Fitting a minibinder to a restriction endonuclease domain-containing protein

The surface we are looking at belongs to a restriction endonuclease domain-containing protein. A helix runs through the middle of the site, with a phenylalanine-bearing loop on one side and, on the other, a loop leading into another helix. Our 92-residue minibinder covers it with two helices and their connecting loop. Every structure and every change in binding I describe is predicted, and none is measured.

Here is the target: MNKRTRDEYGGRKDLQDAGWRVQQQDAIAFNEGSESTQHLIAKTLVANELRDRGYRIDTEVEKEGVGEIDVVAYGKGEPPFAVEVETNPTEDVVSDKLHRYYEGEPYCECYVLDVDELPDSITAAQEWVEAQL

And here is the starting binder: MSERVLELAEEVREAEREAERRVQRLIERNARSPDDDISVRELARFIERVVGKARRAKRAFRRGLEGDDEEAFERYKEALLEAVEELEEALQ

The two are predicted to dock like this:
Amino acid sequence: MNKRTRDEYGGRKDLQDAGWRVQQQDAIAFNEGSESTQHLIAKTLVANELRDRGYRIDTEVEKEGVGEIDVVAYGKGEPPFAVEVETNPTEDVVSDKLHRYYEGEPYCECYVLDVDELPDSITAAQEWVEAQL
Amino acid sequence: MSERVLELAEEVREAEREAERRVQRLIERNARSPDDDISVRELARFIERVVGKARRAKRAFRRGLEGDDEEAFERYKEALLEAVEELEEALQ
Repeated sequence: MNKRTRDEYGGRKDLQDAGWRVQQQDAIAFNEGSESTQHLIAKTLVANELRDRGYRIDTEVEKEGVGEIDVVAYGKGEPPFAVEVETNPTEDVVSDKLHRYYEGEPYCECYVLDVDELPDSITAAQEWVEAQL
Repeated sequence: MSERVLELAEEVREAEREAERRVQRLIERNARSPDDDISVRELARFIERVVGKARRAKRAFRRGLEGDDEEAFERYKEALLEAVEELEEALQ
């Protein structure tokens, strides 16, 4: 591979080519939907950690008929990867997400975090998120 | 008039993004502040109050759009800023 070895994966472009709606922003947006505030906090802690590691972030990455990805991280010459925040994720839920979102895509990983396992201290919750990624 | 409405709508979107970034920064700062550590449950309660106020204000704003109420834009922007400032004040 030539000069694009580390940036071989375009991230947003690859997702857009596959039909995902990708916002060009790395901020977490207020939603009018049913998102719990704990889910929002968890997504923010994920984004905070990934930005500290040097990634660019998008949230609410959607594909009609498939679903929505909570957080997608790009950059550092790596394939894009995702972090999902779930309540009590089962093995079947995790497996289904890998099938729906990532099979045949340039992603290398999907991390699934159980929001009910967040420590109740915000600084401990950030440390916990760091350990999960 | 429709140009005026479009300009005001763009101002509202900018205010919403500003509010979102400020809330995000507050969460980030509190996650790095062990001396003033707050529980996730307490932070969630503060945020729920702020988001609830913003959602109610947004519904009022949408109703104002149907009636060509230009002051609805300013009231919504003010409600967003007040909600974020209340959160910032509570969390220091």

The binder's first helix runs from target Phe30 toward Asn48 and Asp52. Its loop follows target Asp120 through Thr123, and its second helix returns past target Ile41 and Thr37. We compare each variant with the working design, meaning the best so far, and all replacements are in the binder.

Asn30Asp + Ala44Val likely makes a poorer binder than the starting design. Binder position 30 only grazes target Ile122 and Thr123, before and after. Valine at 44 keeps alanine's contact with target Thr37 and adds Gln38. The contacts don't explain the loss, though valine is generally less comfortable in a helix than alanine.

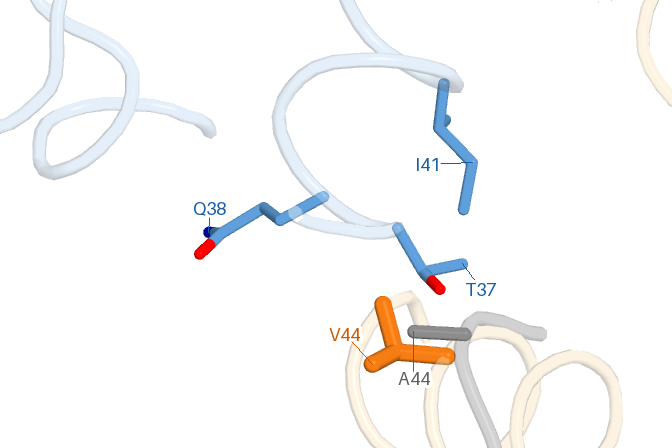
Ala44Val, with the old side chain in gray, the new one in orange, and target Thr37, Gln38 and Ile41 in blue. Throughout, dashed lines are the polar contacts of just the one model drawn; the text goes by what most predictions agree on, which may be fewer bonds.

Checked in silico, Ala31Phe + Ile47Met looks like a major downgrade. Binder Ala31 normally rests against target Gln126, and binder Ile47 against target Thr37 and Ile41, but the variant cannot be placed reliably. An aromatic ring may not fit where a methyl group sat, although I can't separate that from the methionine's effect.

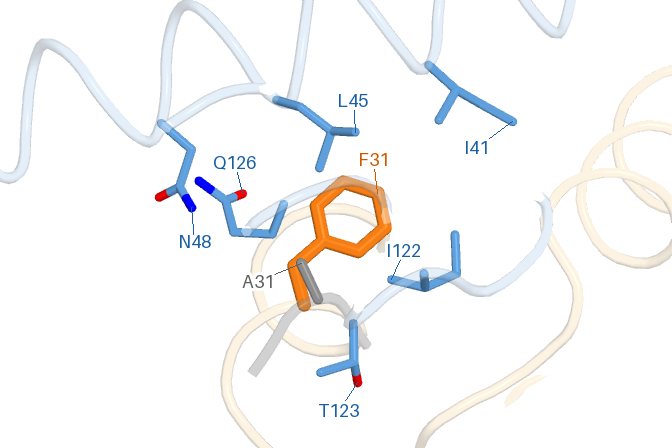
Ala31Phe among target residues including Leu45, Ile122 and Gln126.

In this model, Ala44Leu + Arg55Ile appears to leave the design far worse at binding. In the working design, Ala44 touches target Thr37, and binder Arg55 hydrogen-bonds to the backbone of target Asn31. No trustworthy complex emerges for the variant. Leucine might crowd the interface, and isoleucine's side chain cannot donate that bond.

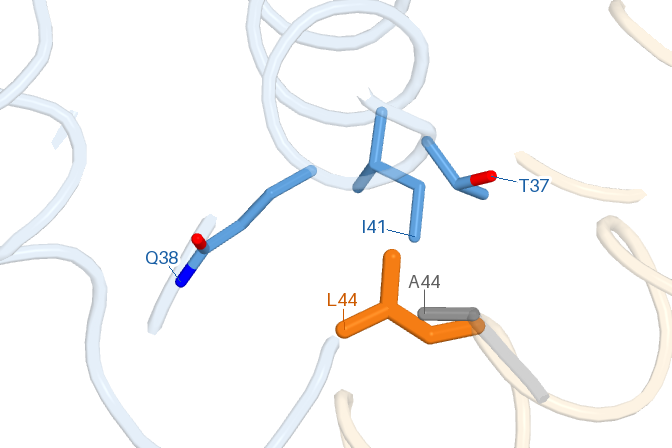
Ala44Leu beside target Thr37, Gln38 and Ile41.

My prediction is that Val23Leu + Arg32Val weakens binding. Leucine at 23 shifts from target Phe30 to Ile28, while binder Ala19 picks up the ring. Valine at 32 loses arginine's hydrogen bond to target Asn48 and salt bridge to Asp52, with nothing steady in return. That polar loss is a plausible cause.

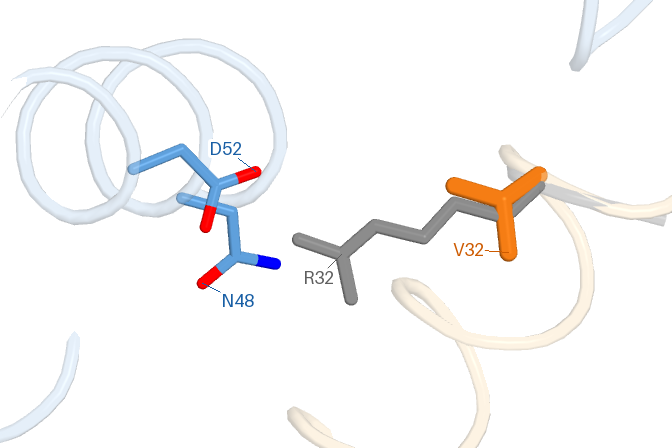
Arg32Val with target Asn48 and Asp52.

Val40Ser + Arg41Gln likely gives a much poorer binder. At the start of the second helix, Val40 nestles against target Ile41, Asp120 and Ile122, while binder Arg41 pairs with the charge of target Asp120. The variant has no dependable placement, perhaps because it gives up hydrophobic packing and charge pairing together.

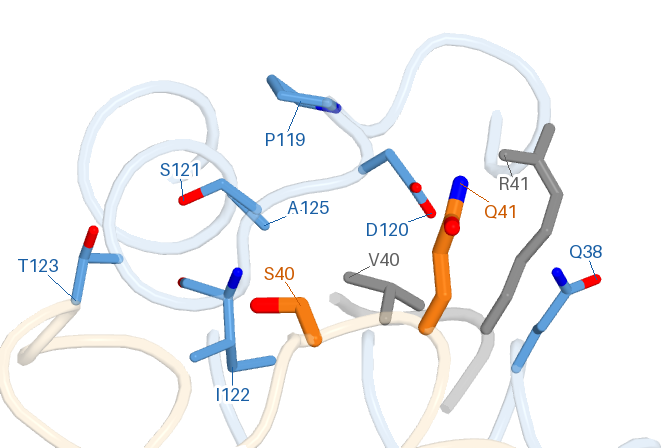
Val40Ser + Arg41Gln, laid onto the earlier design's pose, near target Gln38, Asp120 and Ile122.

By computation, Val23Asn + Val40Ile looks like an upgrade, and it becomes the working design. Asparagine at 23 still lies against target Phe30. Isoleucine at 40 keeps the backbone hydrogen bond to target Asp120 and now reaches target Gln38, Leu118, Ser121 and Ala125. I suspect its extra carbon fills spare room, but neither replacement is tested alone.

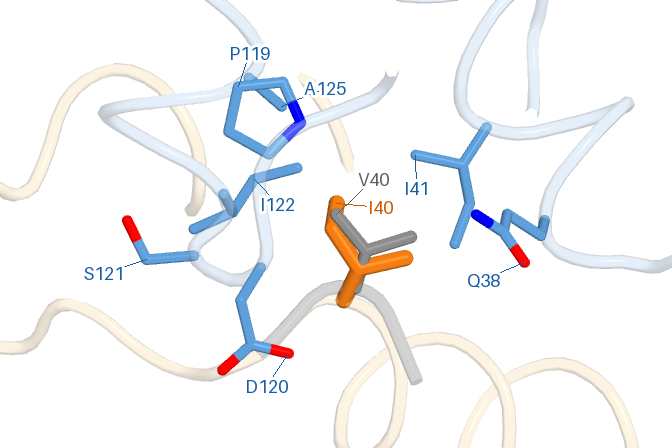
Val40Ile surrounded by target residues including Gln38, Asp120, Ile122 and Ala125.

In this model, Arg17Tyr + Glu20Ile appears to leave binding no better or worse, so we carry neither forward. Position 17 loses a marginal touch on target Gln25. Isoleucine at 20 keeps target Ala29 and Phe30 and adds Ala27. It forfeits a hydrogen bond to the Phe30 backbone but removes a negative charge near target Glu60, and these effects may cancel.

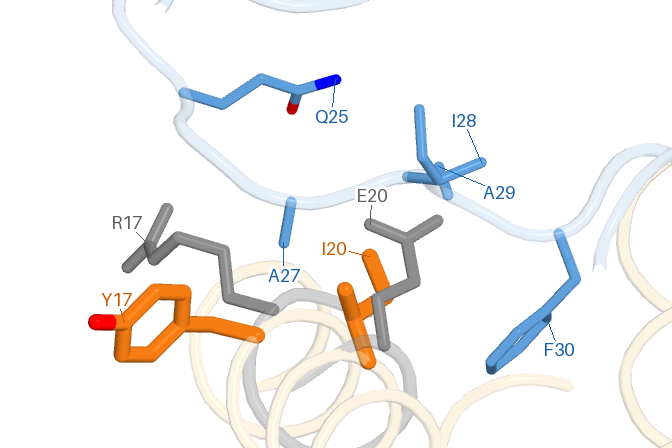
Arg17Tyr + Glu20Ile along target Gln25 and Ala27 through Phe30.

I expect Arg32Trp + Ala44Ser to weaken binding greatly. Arginine at 32 forms a salt bridge with target Asp52, whereas tryptophan merely brushes it. Serine at 44 stays against target Thr37. A neutral ring seems a poor partner for an aspartate, though the new hydroxyl could carry a cost too.

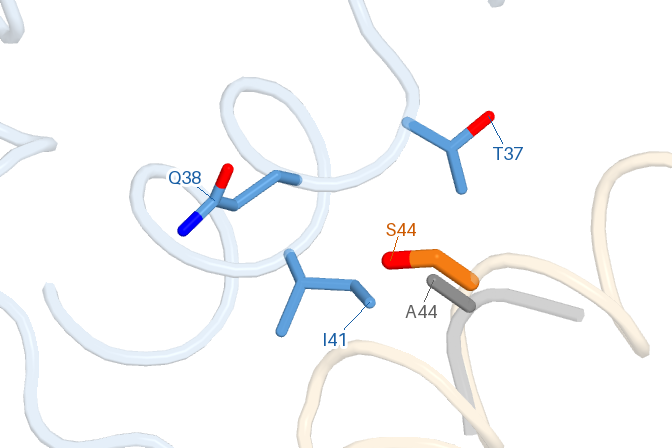
Ala44Ser facing target Thr37, Gln38 and Ile41.

With Ala31Gln + Lys58Asp, we likely have a far poorer binder. Binder Ala31 sits against target Gln126, and binder Lys58 donates a hydrogen bond to the backbone of target Phe30. The variant finds no convincing position. Glutamine may be too long, and aspartate both removes a donor and could repel nearby target Glu32.

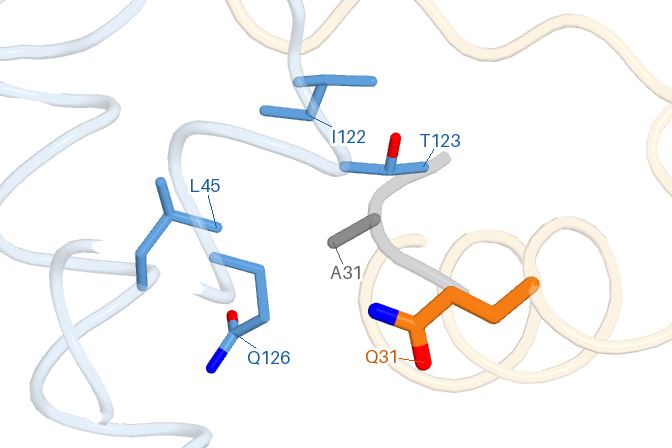
Ala31Gln, laid onto the earlier design's pose, with target Leu45, Ile122, Thr123 and Gln126.

Checked in silico, Arg13Met + Arg21Lys looks like a downgrade. Both positions lie at the edge of the interface, on the first helix. Methionine loses a faint contact with target Gln23, and lysine skims target Ala27 just as arginine does. Such small differences don't account for the result.

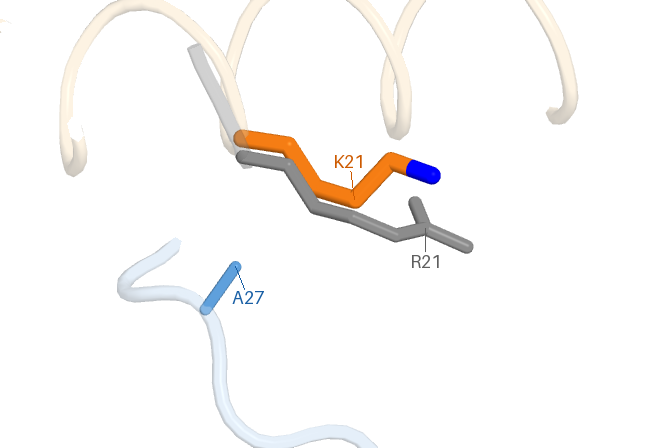
Arg21Lys next to target Ala27.

In this model, Gln24Asn + Arg55Gln appears to leave the design better at binding, and both join the working design. The shorter amide at 24 keeps target Ala27 and Thr44, and adds packing on Ile28 and a hydrogen bond to its backbone. Glutamine at 55 hydrogen-bonds to target Asn31 but gives up arginine's contacts with target Phe30, Glu35 and Thr37. Meanwhile, binder Lys58 gains a salt bridge to target Glu32. Shorter side chains may let the binder settle against this loop, though the credit belongs to the pair.

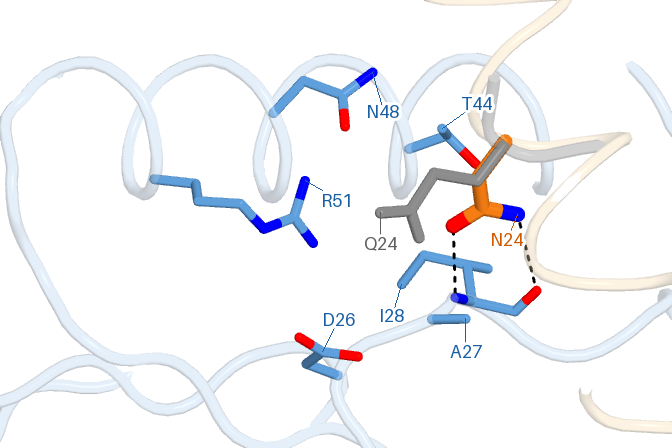
Gln24Asn with target residues including Ala27, Ile28 and Thr44.

My prediction is that Ile47His + Arg62Lys weakens binding. Lysine at 62 preserves the salt bridge to target Glu32. Histidine at 47 keeps target Thr37 but exchanges Ile41 for Phe30. I suspect a polar ring covers the target's central helix less well than isoleucine does.

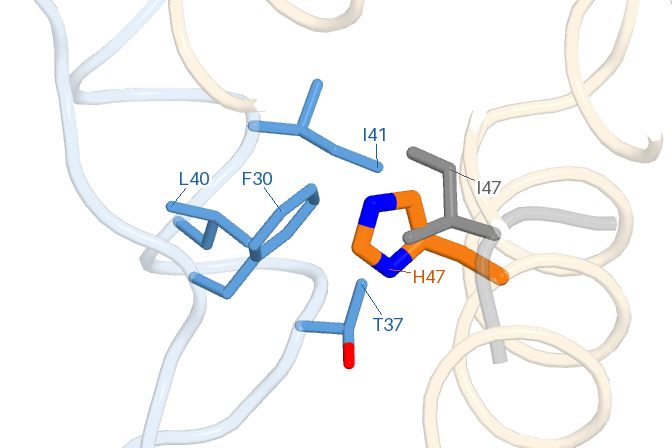
Ile47His among target Phe30, Thr37, Leu40 and Ile41.

Asp37Leu + Lys58Ile likely makes a much poorer binder. Asp37, in the binder's loop, hydrogen-bonds to target Ser121 and Thr123 and to the backbone of Ile122 and Thr123. Binder Lys58 pairs with target Glu32. Hydrocarbon side chains can do neither job, which may be why the variant has no reliable fit.

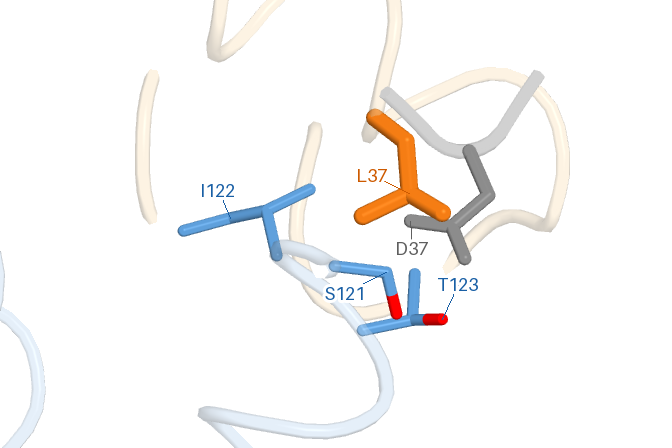
Asp37Leu, laid onto the earlier design's pose, beside target Ser121, Ile122 and Thr123.

By computation, Glu20Arg + Ile47Gln looks like a step down. Arginine at 20 gains a hydrogen bond to target Gln25 but leaves Phe30, and glutamine at 47 keeps target Thr37 but leaves Ile41. New salt bridges appear elsewhere, yet they seem not to repay the lost hydrophobic packing.

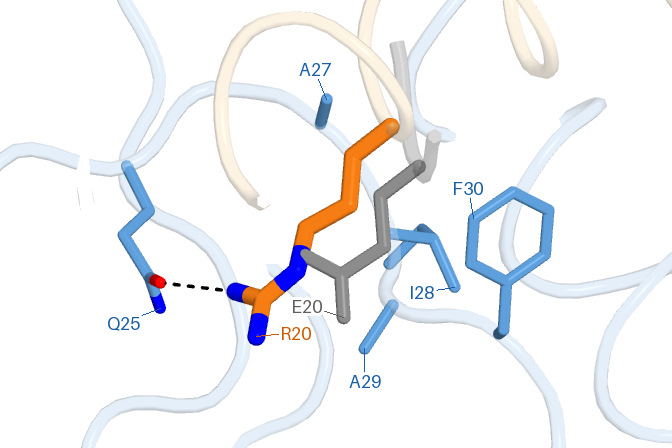
Glu20Arg near target Gln25 and Ala27 through Phe30.

In this model, Ile38Leu + Ile47Ser appears to leave binding far worse. Binder position 38 bonds to target Ile122 backbone to backbone, and leucine preserves that. Serine at 47 loses target Ile41 and hardly reaches Thr37. Every placeable variant that changes 47 lets go of target Ile41 there, which makes serine my main suspect.

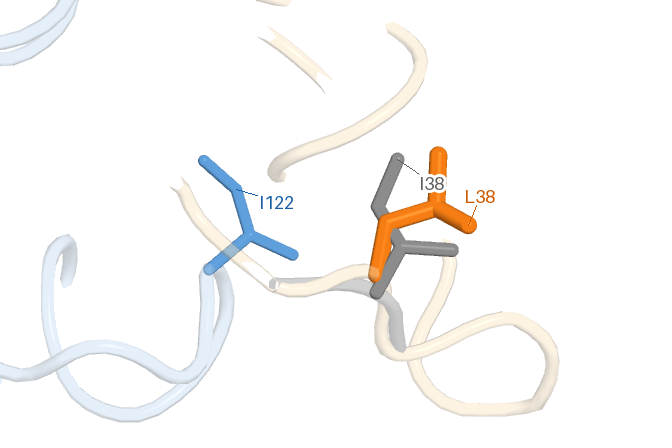
Ile38Leu alongside target Ile122.

I expect Ile27Lys + Asn30Arg to weaken binding sharply. Binder Ile27 lies across target Ile41, Thr44 and Leu45, and binder Asn30 touches target Ile122. The variant's placement is too uncertain to read, but long, positively charged side chains are probably a poor match for this largely nonpolar patch.

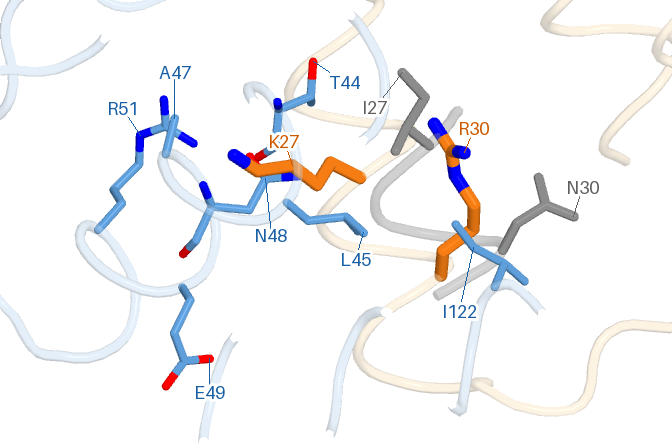
Ile27Lys + Asn30Arg, laid onto the earlier design's pose, with target residues including Thr44, Leu45 and Ile122.

Ala31Asp + Ser39His likely gives a far poorer binder. Alanine at 31 meets target Gln126, while serine at 39 only skirts target Asp120 through Ile122. We get no credible arrangement for the variant. Burying a charge at 31 could be costly, as could a ring in the binder's loop.

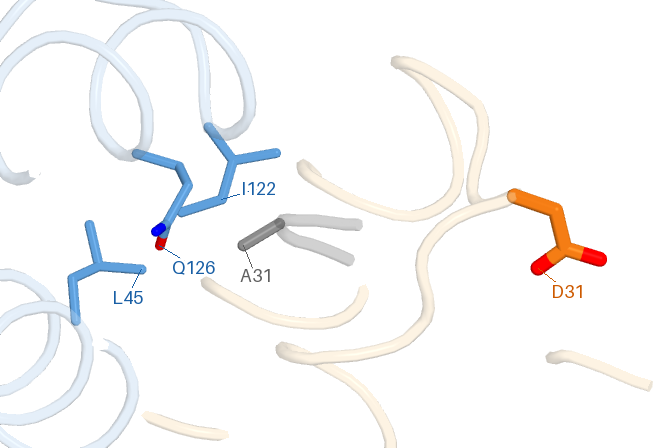
Ala31Asp, laid onto the earlier design's pose, near target Leu45, Ile122 and Gln126.

Checked in silico, Ala31Arg + Ser39Thr looks like a large downgrade. Arginine keeps target Gln126, reaches Leu45 and forms salt bridges with Glu49 and Asp52, while threonine meets target Asp120. Those gains don't explain the outcome. Binder Asp37, Ile40 and Leu43, however, lose packing on target Thr123, Ser121 and Ile122, respectively, so the added bulk may disturb the fit around the loop.

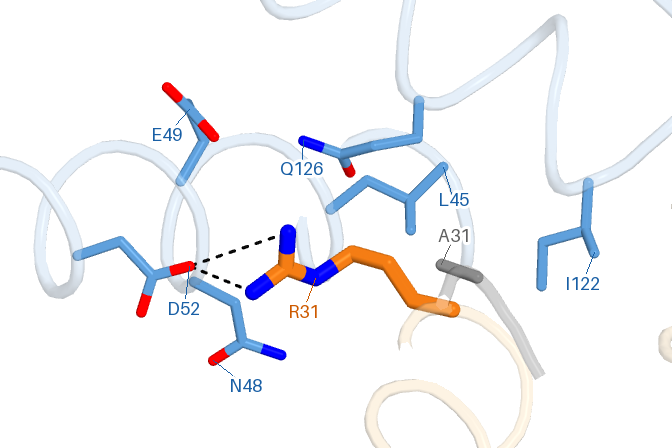
Ala31Arg with target residues including Leu45, Glu49, Asp52 and Gln126.

The best design overall therefore carries Val23Asn + Gln24Asn + Val40Ile + Arg55Gln. It is predicted to bind far better than the start, and its interface is modelled with confidence.

Here is its sequence: MSERVLELAEEVREAEREAERRNNRLIERNARSPDDDISIRELARFIERVVGKAQRAKRAFRRGLEGDDEEAFERYKEALLEAVEELEEALQ

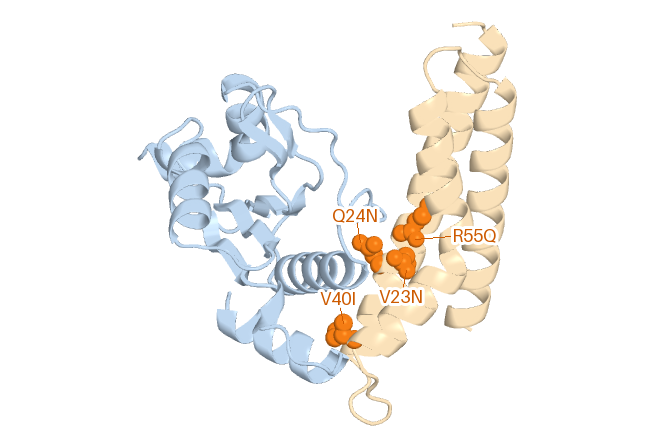
The whole final complex, with the target pale blue, the binder pale orange, and the side chains that differ from the start as orange spheres.

So what does this target want? Because the replacements come in pairs, each lesson about a single position is an inference. The predictions favor a hydrophobic center, with binder Ile27, Ile40, Leu43 and Ile47 covering the area around target Ile41 and Ile122. Beside it they favor alanine at binder positions 31 and 44, where every variant with something larger fares worse.

Around that center, they favor well-matched polar groups: binder Asp37 against target Ser121 through Thr123, binder Arg32 against target Asp52, and positive charges at binder positions 58 and 62 against target Glu32. Along the target loop from Ile28 to Asn31, the favored design has neutral amides at binder positions 23, 24 and 55.

The predictions argue against polar or charged side chains in the hydrophobic center, bulk at those alanines, and nonpolar replacements for the charged anchors. They also warn us that an extra contact, even a salt bridge, need not mean better predicted binding.